# Mutating a minibinder against a DUF3892 protein

The target is a DUF3892 domain-containing protein from Gammaproteobacteria.

Target sequence: MADFYISGIRRDNAGQHIQYVKIIKAGNGGKDASINSRQFVAELINAGKTSFQTITYVNDKWVYGAMVHVIDGIYLTTDPNDTKRDNLGNLPTF

Starting binder sequence: MSKEEKVAARVRSFKTGREIRAFLKTVKSKKLKRLGLRVAVEMLEDGKLQFEGPDEDLDEIYNN

Predicted starting complex, target first:
């Protein structure tokens, strides 16, 4: 169980890099989503002791995804081999 | 106040992650920067951070 969940992404205009992520606090039912930059989340993960996991809302239920980690200092990925920048799976865009 | 208390107080004074990041870029000490980031985590947990994205198109985000 992670400290925070990412439920959505916003990519740059070129469609390449994730600029923003939608963050849901654990145990809050998704009511107080926060939108923050990818770079902010990467810095929080790199500081240690704070975990993020992807999550989707399907058929009135939250479905847990993969743990999020940082590659190349500032990019987010759920790829277990750390080879794919800006890859948080198939999260909804906002 | 101590340096630690000054950094923590400054981070708590902000409303957005963008402001926090901008301030922490000016902090040279890795120890103080980590302390500031821990305060930022507390603020995120407490629902205290408002969205104000980078200088790019915040209104575009809400129209999606």
């Amino acid at each position: 169980m992670a400290d925070f969940y990412i439920s959505g992404i916003r990519r740059d205009n070129a469609g390449q890099h994730i600029q923003y992520v939608k963050i849901i606090k654990a145990g809050n039912g998704g009511k107080d989503a926060s939108i923050n930059s990818r770079q902010f989340v990467a810095e929080l993960i790199n500081a240690g002791k704070t975990s993020f996991q992807t999550i989707t809302y399907v058929n009135d239920k939250w479905v847990y995804g993969a743990m999020v980690h940082v590659i190349d200092g500032i990019y987010l990925t759920t790829d277990p081999n750390d080879t794919k920048r800006d890859n948080l799976g198939n999260l909804p865009t906002f | 106040m101590s340096k630690e208390e000054k950094v923590a107080a400054r981070v708590r004074s902000f409303k957005t992650g963008r402001e926090i990041r901008a301030f922490l870029k000016t902090v040279k000490s890795k120890k103080l920067k980590r302390l500031g980031l821990r305060v930022a985590v507390e603020m995120l947990e407490d629902g205290k951070l408002q969205f104000e994205g980078p200088d790019e198109d915040l209104d575009e985000i809400y129209n999606n």

All structures and binding effects here are computed predictions, and experiments might show something different.

## Step 1: R21L/E45M

What happens when two charged residues on the starting binder's helices become hydrophobic?

The pair is predicted to be harmful, so the starting design remains the baseline. Binder L21 still lies against target Q39, F40 and E43 but loses arginine's salt bridge to E43. That loss may outweigh the new hydrogen bond from binder M45's backbone to target K25.

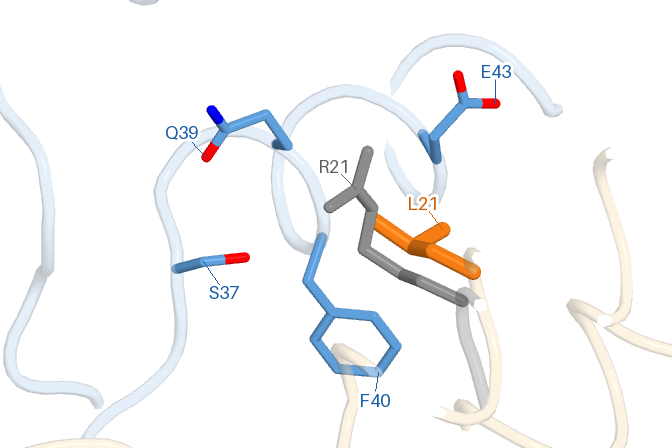
R21L beside target Q39, F40 and E43, with the old side chain gray, the new one orange and target residues blue. These views use one predicted model apiece and draw its polar contacts as dashes; the text counts only contacts that most of the models share.

## Step 2: G53A/P54D

How does the binder's loop respond to G53A/P54D?

These mutations are expected to hurt and are dropped. Binder P54 rests on target Y20 and G53 grazes it, whereas neither replacement holds a steady contact. Removing glycine and proline may also reshape the loop.

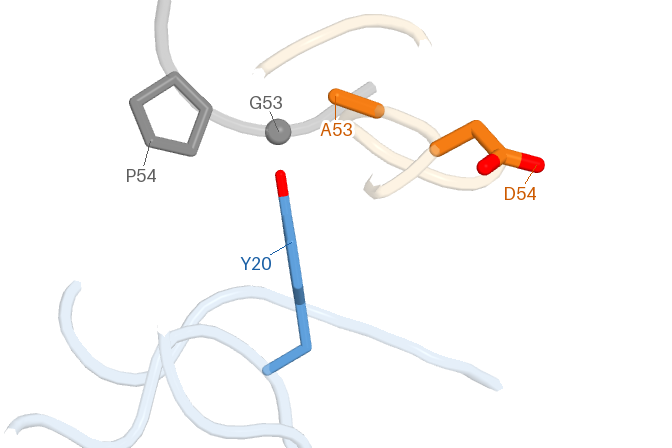
G53A/P54D near target Y20, with the old binder overlaid on the new pose.

## Step 3: F51I

What does isoleucine do in place of the loop's phenylalanine?

It is predicted to be very harmful, so the binder keeps F51. The ring packs against target I35, while the variant cannot be placed confidently on the target. A shorter, branched side chain may fit this spot poorly.

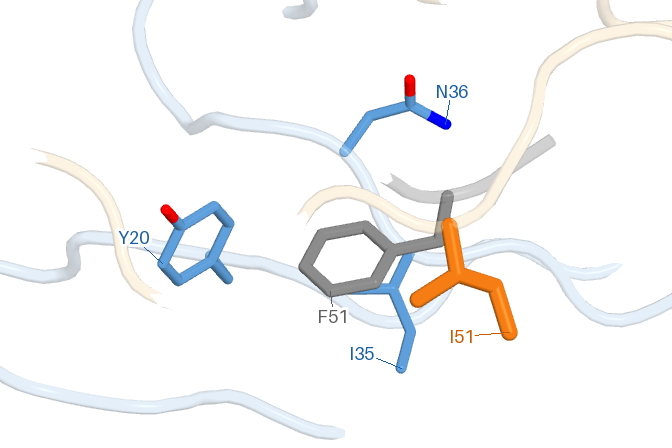
F51I with target Y20, I35 and N36.

## Step 4: F51M

How does flexible methionine fare at the same position?

F51M is expected to hurt and is set aside. Both side chains touch target I35, so the contacts alone do not explain the difference.

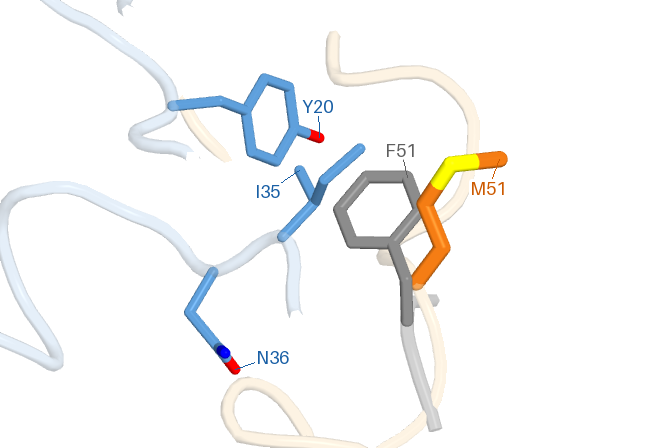
F51M with target Y20, I35 and N36.

## Step 5: V41A/E45N

What follows from shrinking a valine and neutralizing a glutamate in binder helix 3?

Together they are predicted to be helpful, and the variant becomes the baseline. Binder A41 keeps valine's contact with target T50 but gives up target F4 and L44. Binder N45 still touches target F4, and its backbone hydrogen-bonds to target K25. Removing a negative charge near target D3 plausibly relieves repulsion, though neither mutation is tested alone.

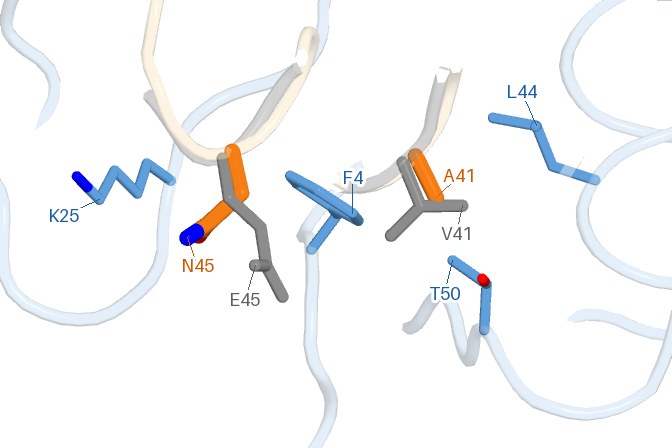
V41A/E45N among target F4, K25, L44 and T50.

## Step 6: R34A/F51Y

How does the binder take an alanine at 34 and a tyrosine at 51?

The combination is expected to hurt badly and is discarded. Binder A34 loses arginine's contact with target A47, although Y51 still meets target I35 and binder E52 gains target N36. Either the lost contact or the added hydroxyl could be responsible.

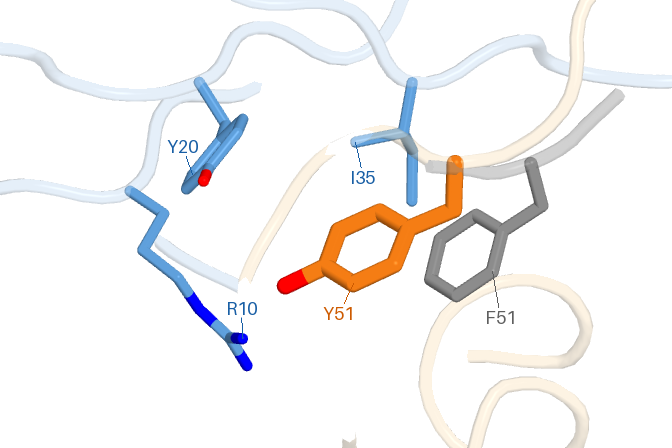
F51Y near target R10, Y20 and I35.

## Step 7: L58Y

What does a tyrosine at 58 in binder helix 4 change?

L58Y is predicted to be harmless but no real gain, so the baseline keeps L58. Neither side chain steadily touches the target, which may explain the tolerance. A new hydrogen bond from binder Y62 to the backbone of target I35 brings no evident benefit.

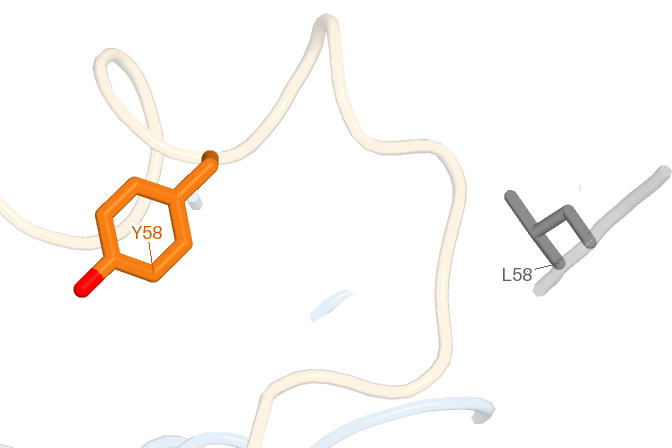
L58Y, with the old binder overlaid on the new pose and no target residue close enough to draw.

## Step 8: R34K/L44R

What is the effect of lysine at binder position 34 and arginine at 44?

This pair is predicted to be very harmful and is not kept. In the baseline, R34 touches target A47 and binder L44 sits against target F4 and I23. The variant has no reliable placement, possibly because it pushes a charge into that hydrophobic patch.

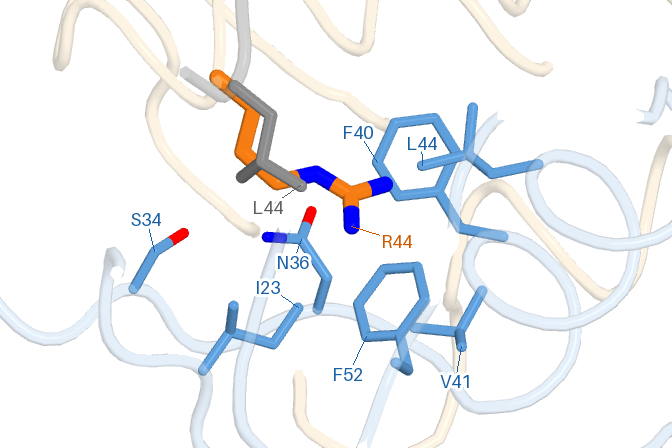
L44R overlaid on the earlier pose, near target I23, F40, L44 and F52.

## Step 9: L37K/L44F/L49E

What if three binder leucines become lysine, phenylalanine and glutamate?

The trio is expected to hurt greatly, and the baseline stands. Binder L37 covers target E43, L44 and A47, binder L44 meets target F4 and I23, and binder L49 meets target F40. No convincing complex emerges without them. Buried charge and crowding are both plausible causes.

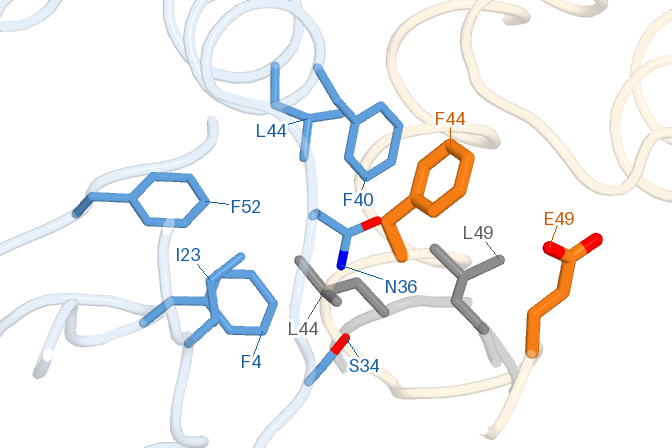
L44F/L49E overlaid on the earlier pose, near target F4, I23 and F40.

## Step 10: R21K/N45E/P54D

How does the binder fare with lysine at 21 and acidic residues at 45 and 54?

These mutations are predicted to be very harmful and are dropped. The baseline's R21 pairs with target E43, its N45 meets target F4 and K25, and its P54 touches target Y20. The variant's position is uncertain. Renewed repulsion with target D3 may contribute, but the three effects cannot be separated.

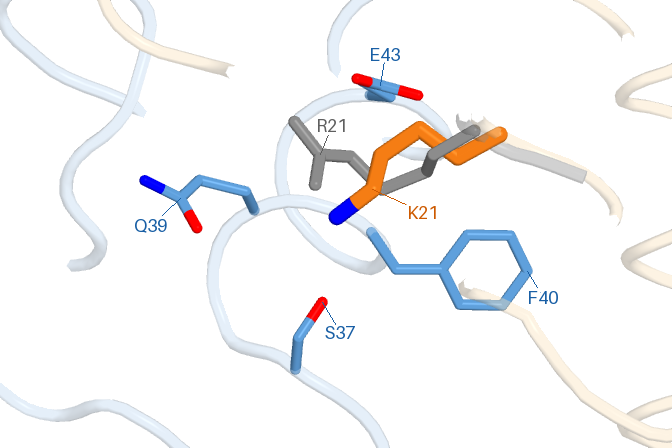
R21K beside target Q39, F40 and E43.

## Step 11: L37F

What does an aromatic ring do at binder position 37?

L37F is expected to help and joins the baseline. The ring keeps target E43 and L44 and trades target A47 for F40, probably covering the hydrophobic surface better. Binder R38 gains packing and a hydrogen bond with target A47, and binder A41 reaches target L44. The gain comes even though binder R21 loses its salt bridge and binder L44 leaves target I23.

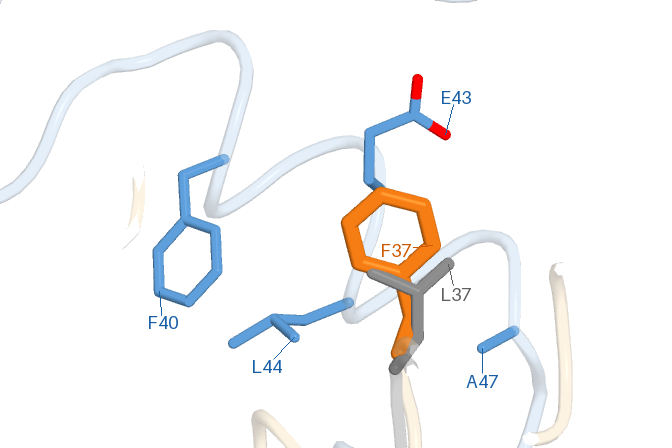
L37F against target F40, E43, L44 and A47.

## Step 12: I20L/F37S/D57L

What comes of these mutations across three binder helices?

They are expected to hurt severely and are discarded, with no dependable binding arrangement found. Serine removes the ring lying on target F40, E43 and L44, while D57L removes a salt bridge to target R10. Both seem likelier causes than changing binder I20, which only brushes target F40.

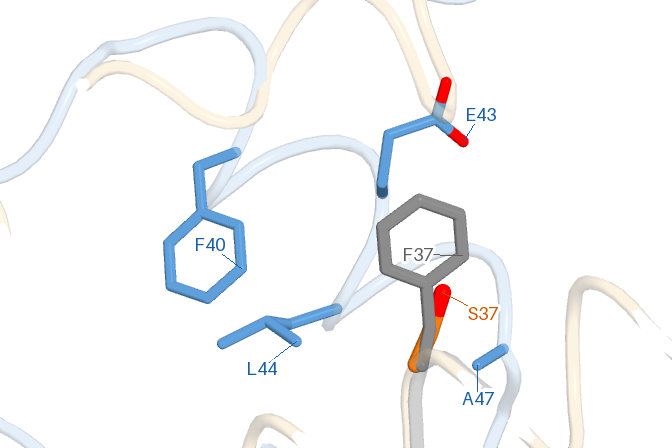
F37S overlaid on the earlier pose, near target F40, E43 and L44.

## Step 13: F37K

How does lysine alone compare with the binder's F37?

It is predicted to be very harmful, so F37 stays. Lysine could in principle pair with target E43, yet the variant finds no clear position. The neighboring target F40 and L44 probably favor a hydrophobic partner.

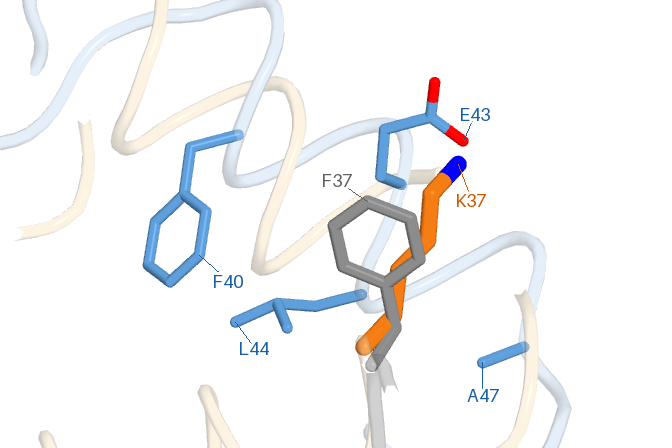
F37K overlaid on the earlier pose, near target F40, E43 and L44.

## Step 14: F37Y/F51P/G53M

What happens when tyrosine at 37 accompanies proline and methionine in the binder's loop?

The set is predicted to be helpful and becomes the baseline. Binder Y37 retains target F40, E43 and L44. Binder P51 only skims target I35, but M53 now packs there, perhaps taking over F51's role.

Elsewhere, binder I20 settles on target F40 and binder L44 regains target I23, while binder R21, A41 and P54 lose target F40, L44 and Y20, respectively. No single mutation can take the credit.

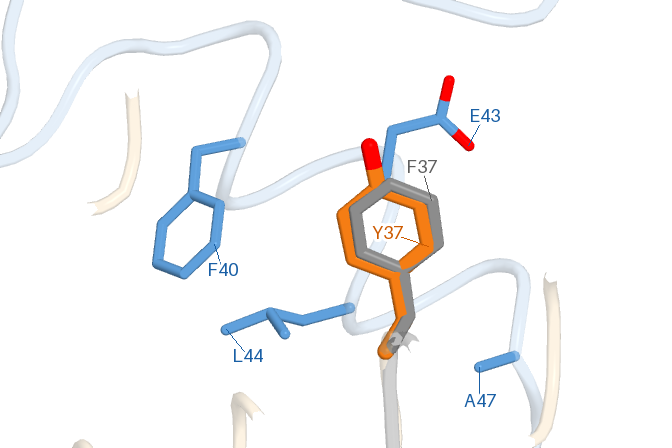
F37Y against target F40, E43, L44 and A47.

## Step 15: L44Y/E52S

What results from enlarging binder residue 44 and shortening 52?

This is expected to hurt greatly and is not adopted. Binder L44 fits against target F4 and I23, while binder E52 touches target Y20 and N36 and shares a backbone hydrogen bond with target I35. The variant lacks a trustworthy pose, perhaps through crowding by tyrosine or lost loop packing.

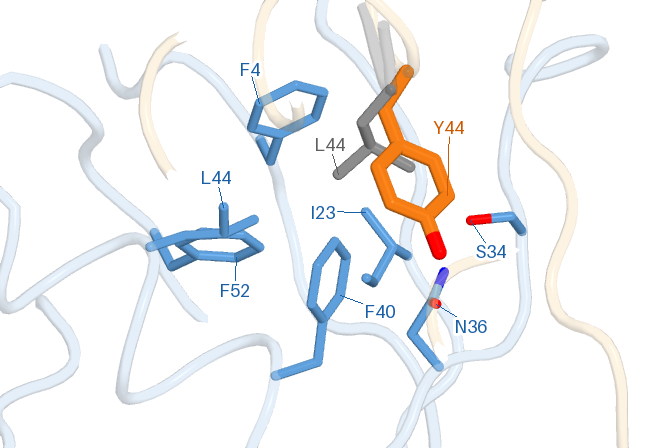
L44Y overlaid on the earlier pose, near target F4, I23 and F40.

## Step 16: R38N

How does asparagine compare with the binder's R38?

The swap is predicted to be harmless, with no clear advantage, so R38 stays. Asparagine still touches target K49 but loses the packing on target A47 and the hydrogen bond to its backbone. Relief of repulsion with K49 may offset that loss.

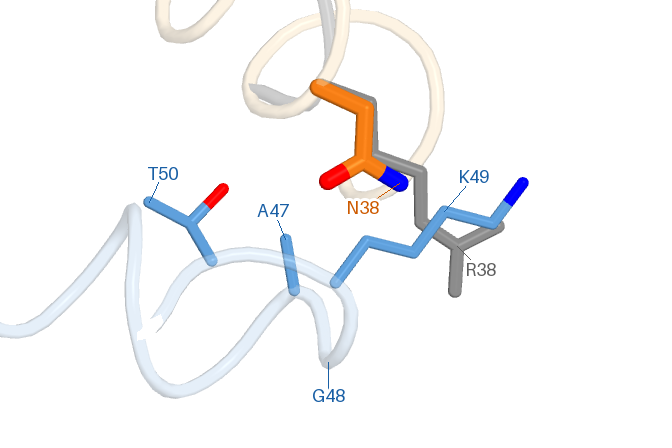
R38N beside target A47, G48, K49 and T50.

## The resulting design

The best design carries L37Y/V41A/E45N/F51P/G53M. It is predicted to be far better than the start, with a confidently modelled interface.

Final binder sequence: MSKEEKVAARVRSFKTGREIRAFLKTVKSKKLKRLGYRVAAEMLNDGKLQPEMPDEDLDEIYNN

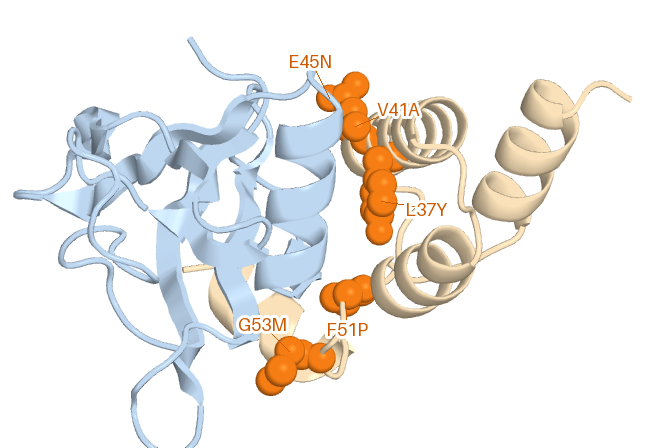
The final complex, with the target pale blue, the binder pale orange and side chains that differ from the start as orange spheres.

## What this target wants from a binder

The predictions favor an aromatic residue at binder position 37, against target F40, E43 and L44, with binder I20, A40 and L49 adding nonpolar cover for target F40. Leucine at binder 44 appears to suit target F4 and I23, although its replacements all come with other mutations. Small A41 and neutral N45 are favored as a pair on the same binder helix.

In the binder's loop, the favored designs put a hydrophobic side chain on target I35, either F51 or M53 alongside P51, while binder E52 pairs with the backbone of I35. Binder positions 38 and 58 tolerate the substitutions tried.

The predictions argue against lysine at binder 37 and against swapping F51 alone for isoleucine or methionine. Less directly, they discourage serine at 37, bulky or charged residues at 44, and acidic residues at 45, 49 and 54.